Designing a nanobody against a Bacillota acetyltransferase

The target is an acetyltransferase from Bacillota: MEYKEGKNRIYAVNDEGTEVGEVTFVPTGEDMFIIDHTGVDDVARGQGIAQELVKRAVEKAKTEGKKIIPLCPFAKSEFSKKPEYQAVQADK

The starting nanobody, numbered sequentially rather than by an antibody scheme: QVQLQESGGGLVQAGGSLRLSCAVSGIIFSIYNMYWYRQAPGKQRELVAIIITDSVAWYADSAKGRFTISRDNTKNTVYLQMDNLKPEDTAVYYCNAKVGLNEYWGQGTQVTVSS

The two are predicted to dock like this:
């Protein structure tokens, strides 16, 4: 599983070159972005792909000096479970 | 083909209200997030509100407490109720959808708030 960065998204590609999951962002203000969608194809679920996508979004925020608003339900749940993510949370 | 069409803009006195509508066709509306943006003269387009589900929404600080985003999946329509309008809310308002790698925009509807 390979993770790649696109315009306002991070996406997962399997060994066959097929995209199987993504996390997407909406920039707001100068120093924040919203996680508005996290999705994984049904056949790729149960492999921790969505969790890894959100983790990489948190790492992106740290690298860029930005904060996250975890709006989509999956991302909101991950931020509530993982105190280390709350360090970059804008609406904590 | 995906189409978005805004309506409901106009001229209103400060303190007044407007309800914007955006009719959406060409997609399975209920599975997509919907977005309202606005662009004032000489300014960059800014995000105003997002709706993910009927009960999950986000608002820019400038809109909180005054604007309400909602959707009717039976009519394939997203709404922006704007109350207590201020002259600084004067802008063209756009609805937006992201479908795969593509973004779709309506033509916009003008909102003008006079003092």

Every structure and binding outcome here is computed, and none has been measured.

Is the binder predicted to bind better with I50L/L101I? No, far worse than the starting design, the first incumbent. Binder Ile50 in CDR2 rests against target Ile34 and Leu71, whereas leucine keeps only Leu71. In CDR3, residue 101 leaves target Arg9 for Val20, Gly21 and Val40. Both substitutions preserve hydrophobicity, so side-chain shape probably matters in at least one.

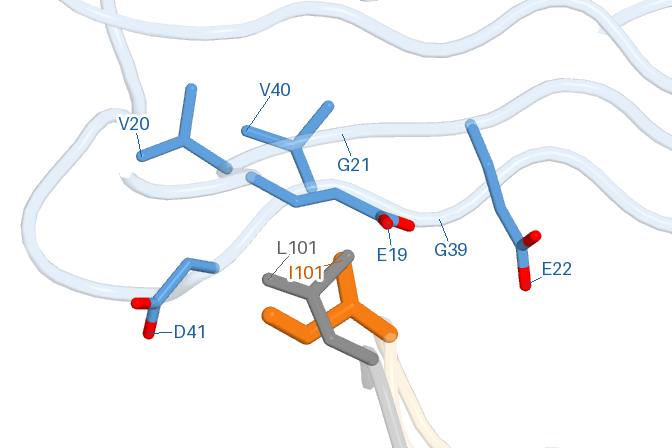
L101I near target Val20, Gly21 and Val40, with the old binder laid onto the new pose; the old side chain is gray, the new one orange and target residues blue. Dashes in these pictures mark polar contacts in a single prediction; some don't hold up in repeat predictions, and the text doesn't count them.

Does the N33Y/I50T/A57R/L101S variant outperform the incumbent in predicted binding? No, it falls far short. Binder Tyr33 lies against target Asp36 but loses the hydrogen bond that Asn33 makes to its backbone. The smaller, polar Thr50 and Ser101 only graze their target partners, Ile34 and Leu71 for the first and Arg9 for the second, and Arg57 adds little. Lost packing is a plausible cause.

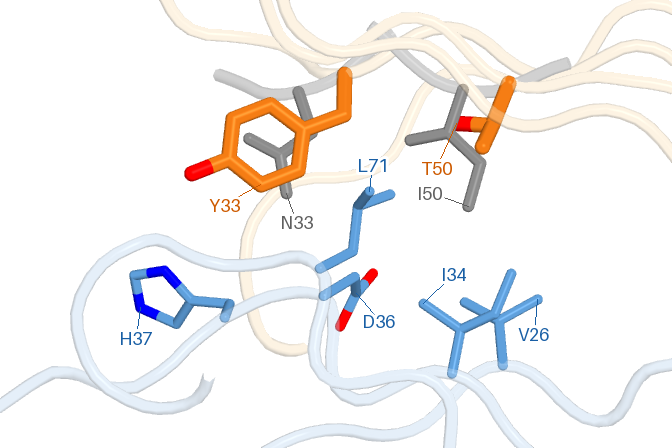
N33Y/I50T beside target Ile34, Asp36 and Leu71.

Does N33R/I52R/W58H/K98L affect binding? It seems to: predicted binding weakens greatly. No reliable pose emerges, so only the old contacts offer clues. The binder gives up Lys98, which forms a salt bridge with target Asp36, and Trp58, which covers target Thr28, Ile34, Ile69 and Leu71. Arginine also replaces a hydrophobic partner of Leu71.

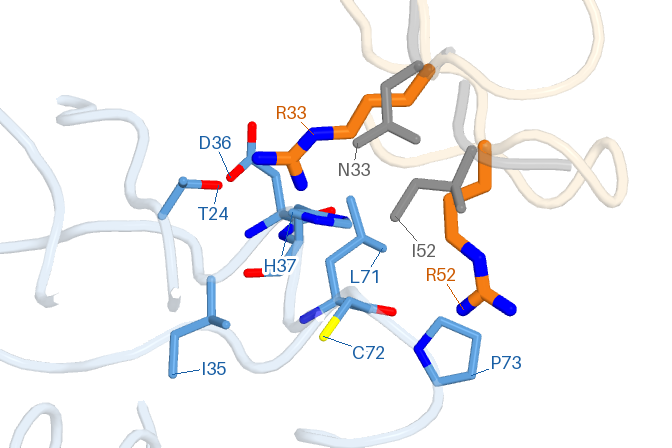
N33R/I52R laid onto the earlier pose, near target Asp36 and Leu71.

Is S55G/W58V expected to strengthen, weaken or preserve binding? Weaken it, by this estimate. Binder residue 55 has no steady contact either way, but Val58 keeps only target Ile34 from tryptophan's broad footprint. The pose shifts, and binder Ile50 and Val56 come away from target Leu71. New contacts, including a salt bridge from binder Asp54 to target Lys76, apparently fail to compensate.

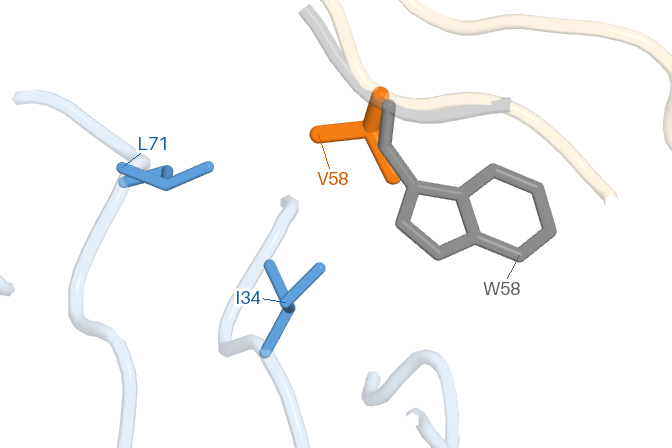
W58V beside target Ile34 and Leu71, with the old binder laid onto the new pose.

Is modelled binding better with Y35N/V56M? No, far worse. Binder Tyr35 both touches and hydrogen-bonds to target Asp36, while the shorter asparagine finds no steady partner. Met56 loses valine's contact with target Leu71. In the shifted pose, CDR3 gains hydrogen bonds to target Thr24 and His37, but binder Ile50 leaves target Ile34 and Leu101 leaves target Arg9.

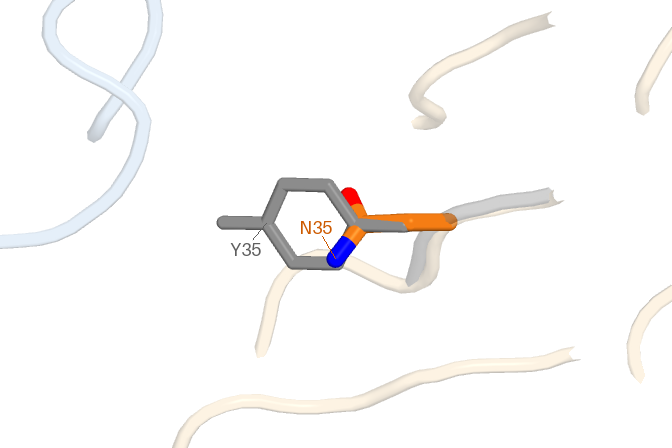
Y35N with the old binder laid onto the new pose and no target residue near enough to draw.

Does N33G/L101I outperform the incumbent? No, they are predicted to bind alike, and the starting design stays. Glycine drops the hydrogen bond to target Asp36, binder Lys98 loses its salt bridge there, and Ile101 only brushes target Arg9. The contacts do not explain why this costs so little. Tolerance of L101I does suggest that I50L was the costlier substitution in the first design.

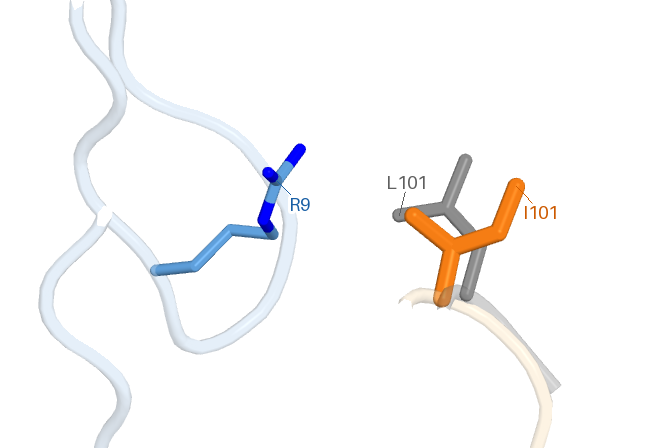
L101I beside target Arg9.

Does N33Y/Y35E change how the binder binds? Apparently so: computed binding is far weaker. The nanobody adopts a different pose, with its Tyr33 against target Val26, Ile34 and Asp36, and its Glu35 hydrogen-bonded to target Thr28. In the original pose glutamate would face the acidic Asp36, so repulsion may contribute to the move.

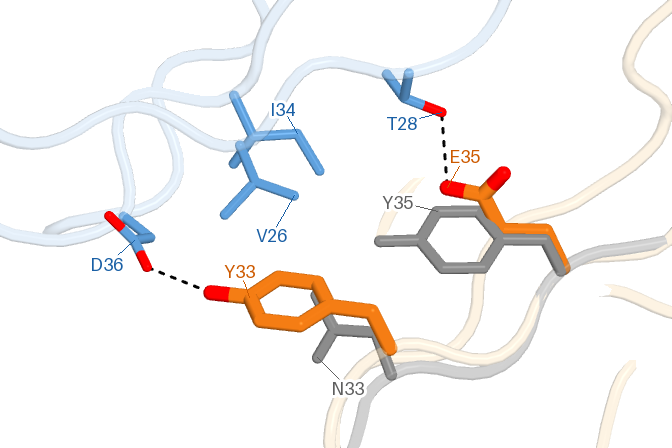
N33Y/Y35E near target Val26, Thr28 and Asp36, with the old binder laid onto the new pose.

Would Y35F/V99L strengthen, weaken or preserve binding? It is predicted to strengthen it, and this design becomes the incumbent. Lacking a hydroxyl, binder Phe35 trades the hydrogen bond to target Asp36 for nonpolar contact with Val26. Binder Leu99 reaches target His37, where the shorter valine has no steady contact. Either new contact could account for the gain.

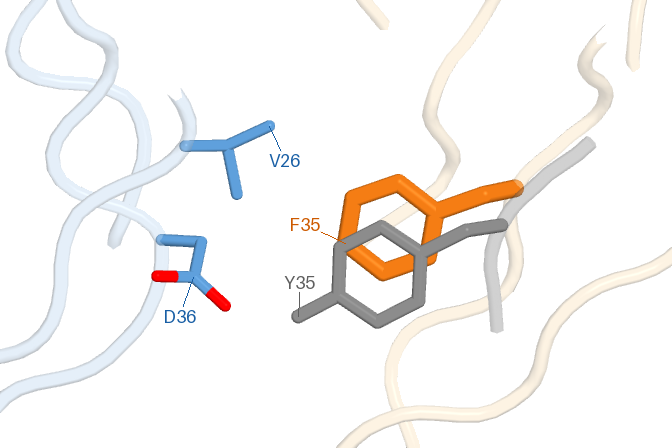
Y35F beside target Val26 and Asp36.

Does the binder fare better with A57V/K98I/G100K/L101W? No, predicted binding is far worse, and the pose is uncertain. Isoleucine cannot replace the salt bridge from binder Lys98 to target Asp36. Long or bulky side chains at binder positions 100 and 101 may also crowd the target strands around Arg9 and Glu22.

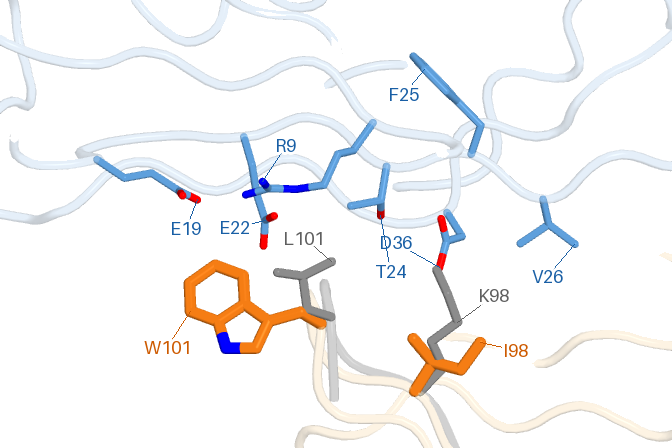
K98I/L101W laid onto the earlier pose, near target Arg9, Glu22 and Asp36.

Is F35I/I52A expected to outperform the incumbent at binding? Yes, and both substitutions are carried forward. Binder Ala52 still meets target Leu71, while Ile35 only skims Val26. Elsewhere, binder Asp54 gains a salt bridge with target Lys76, Trp58 reaches target Met32, and Lys98 leans on target Val26, although some packing on Ile34 and Leu71 is lost. The smaller side chains may let their neighbors settle more favorably.

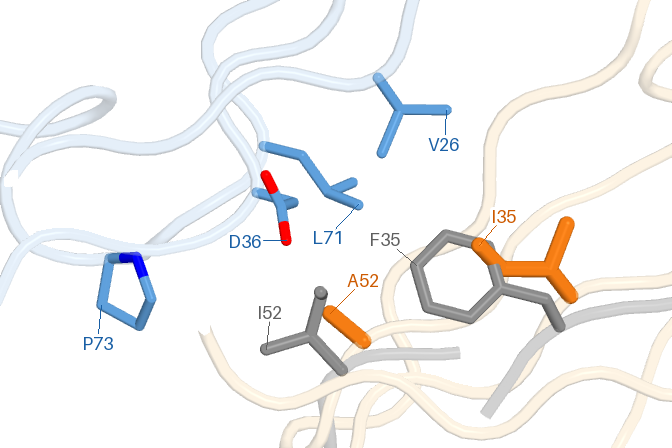
F35I/I52A near target Val26, Asp36, Leu71 and Pro73.

Does I35Y/A52I/V56I/W58F affect binding? It seems to: modelled binding weakens. Restoring binder Tyr35 and Ile52 brings back the tyrosine's hydrogen bond to target Asp36, and Ile56 and Phe58 both contact target Leu71. However, binder Asp54 loses target Lys76, and Lys98 leaves target Val26. Undoing the previous gain may explain the decline, though no substitution is isolated.

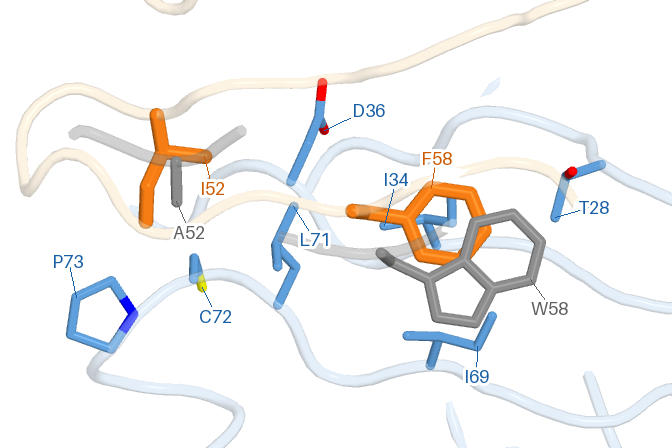
A52I/W58F near target Thr28, Ile34, Ile69 and Leu71.

What is the best estimate for W58V/L99E: stronger, weaker or unchanged binding? Weaker, by this prediction. Binder Val58 retains target Ile69 but gives up Thr28, Met32 and Ile34, while Glu99 scarcely reaches target His37. As before, valine looks too small for this largely hydrophobic patch, though losing leucine's packing may also count.

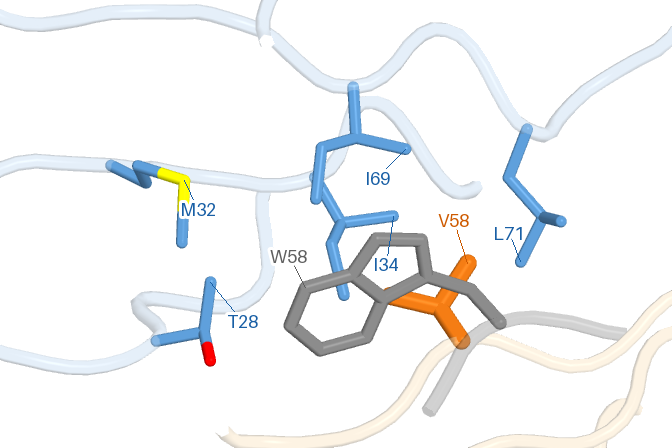
W58V beside target Thr28, Met32, Ile34 and Ile69.

Is predicted binding better with N33K/D54S? No, far worse, with no dependable pose. Serine removes the charge that pairs binder Asp54 with target Lys76. Lysine might seem a good partner for target Asp36, but binder Asn33 bonds to that residue's backbone, and a longer side chain may not fit.

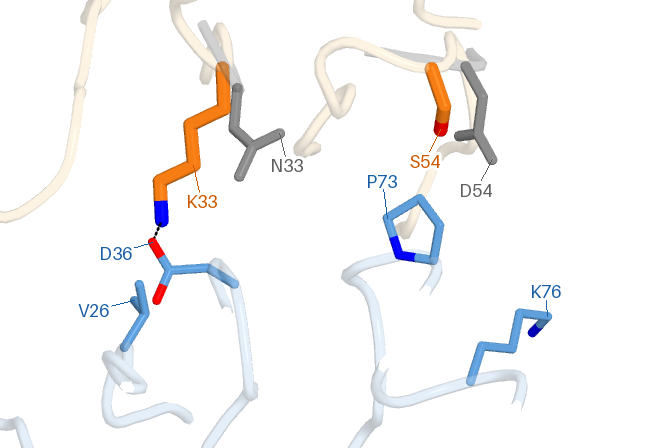
N33K/D54S near target Asp36 and Lys76.

Does A52Y/W58Y outperform the incumbent in computed binding? No, it underperforms badly and cannot be placed with confidence. Tyrosine at binder position 52 may be too bulky beside target Leu71, while at 58 it brings a hydroxyl to a mostly nonpolar surface. The two effects cannot be separated.

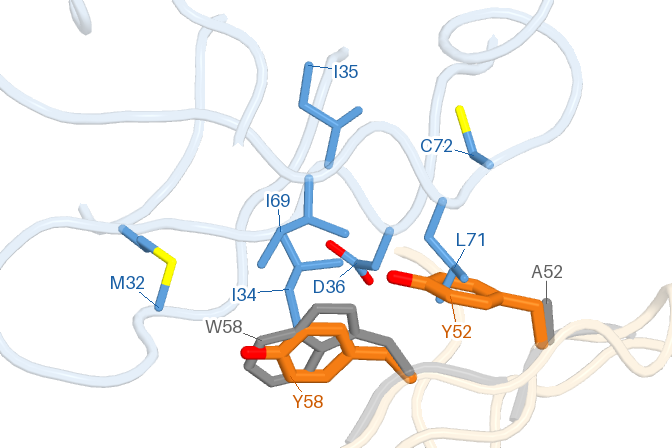
A52Y/W58Y laid onto the earlier pose, near target Ile34, Ile69 and Leu71.

Does K98A/L101I make a difference? It appears to: predicted binding drops sharply, leaving no trustworthy pose. Alanine offers neither the charge that binder Lys98 presents to target Asp36 nor the long chain it lays against Val26. Since L101I was tolerated in an earlier design, K98A is the likelier cause.

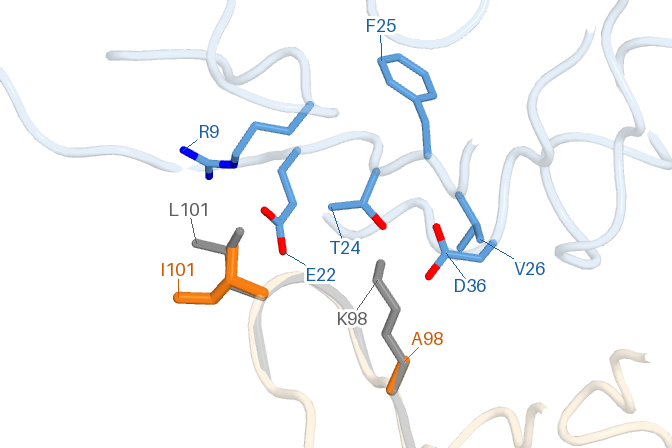
K98A/L101I laid onto the earlier pose, near target Arg9, Val26 and Asp36.

Should A52G/S55G/V56D/W58F strengthen, weaken or preserve binding? It is computed to strengthen it, making this design the incumbent. Binder Asp56 rests on target Leu71 and joins Asp54 in pairing with target Lys76. Phe58 still covers target Thr28, Ile34 and Ile69, while the glycines make little or no contact. The added salt bridge is a plausible source of the gain, perhaps helped by a more flexible loop, but the substitutions are tested only together.

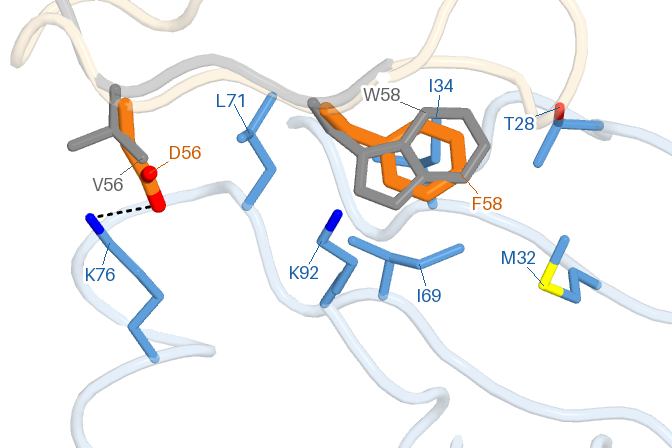
V56D/W58F near target Ile34, Ile69, Leu71 and Lys76.

Is the binder expected to bind better with N33F/I50E? No, far worse, and no convincing pose forms. Glutamate puts a charge where binder Ile50 meets the hydrophobic target Leu71, which probably costs favorable contact with water. Phenylalanine adds bulk at binder position 33 and cannot make asparagine's hydrogen bond.

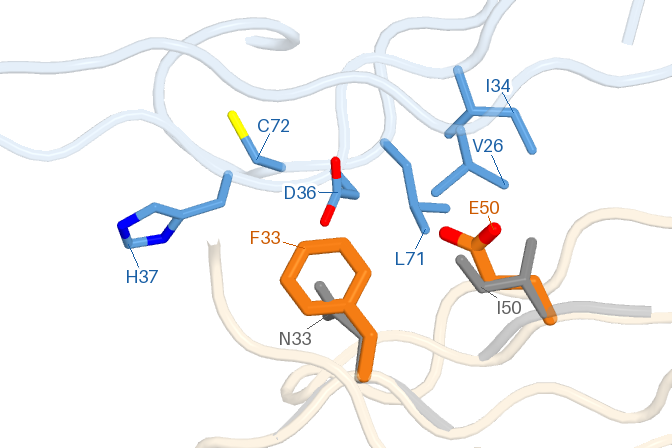
N33F/I50E laid onto the earlier pose, near target Ile34, Asp36 and Leu71.

Does N33T/A57V outperform the incumbent? No, their predicted binding is about the same, so neither substitution is kept. Binder Thr33 loses the hydrogen bond to target Asp36, and Val57 only grazes target Leu71 and Lys92. New packing elsewhere, on target Val26, Ile34 and Pro73, may offset the loss.

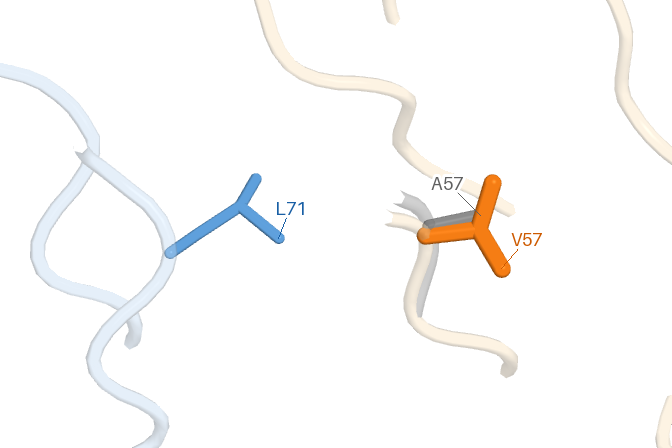
A57V beside target Leu71.

The best design overall carries Y35I/I52G/S55G/V56D/W58F/V99L and is predicted to bind far better than the start, with a confidently modelled interface: QVQLQESGGGLVQAGGSLRLSCAVSGIIFSIYNMIWYRQAPGKQRELVAIIGTDGDAFYADSAKGRFTISRDNTKNTVYLQMDNLKPEDTAVYYCNAKLGLNEYWGQGTQVTVSS

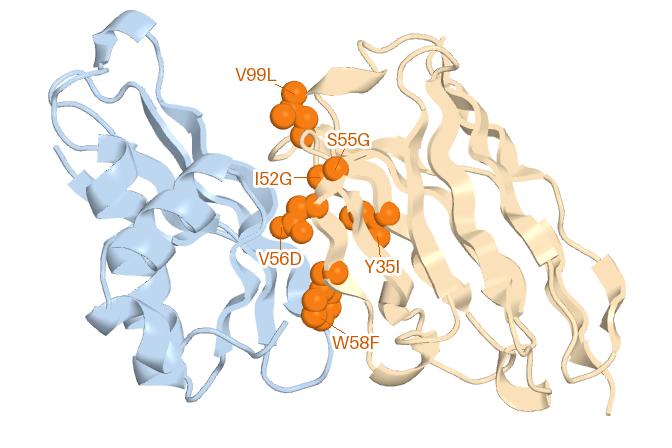
The final complex, with the target pale blue, the binder pale orange and side chains that differ from the start as orange spheres.

What does this target want from a binder? In CDR2, the predictions favor tryptophan or phenylalanine at 58 over target Thr28, Ile34 and Ile69, isoleucine at 50 against target Leu71, a small residue at 52, and aspartates at 54 and 56 facing target Lys76. In CDR3 they favor Lys98 beside target Asp36 and Val26, and Leu99 on target His37, with Leu101 retained against target Arg9. In CDR1, position 35 does best when hydrophobic, and 33 when compact: asparagine, glycine or threonine.

The predictions disfavor long or bulky residues at binder position 33, asparagine or glutamate at 35, arginine or tyrosine at 52, valine at 58, and replacing Ile50 or Lys98. Because every design combines substitutions, each of these preferences remains an inference.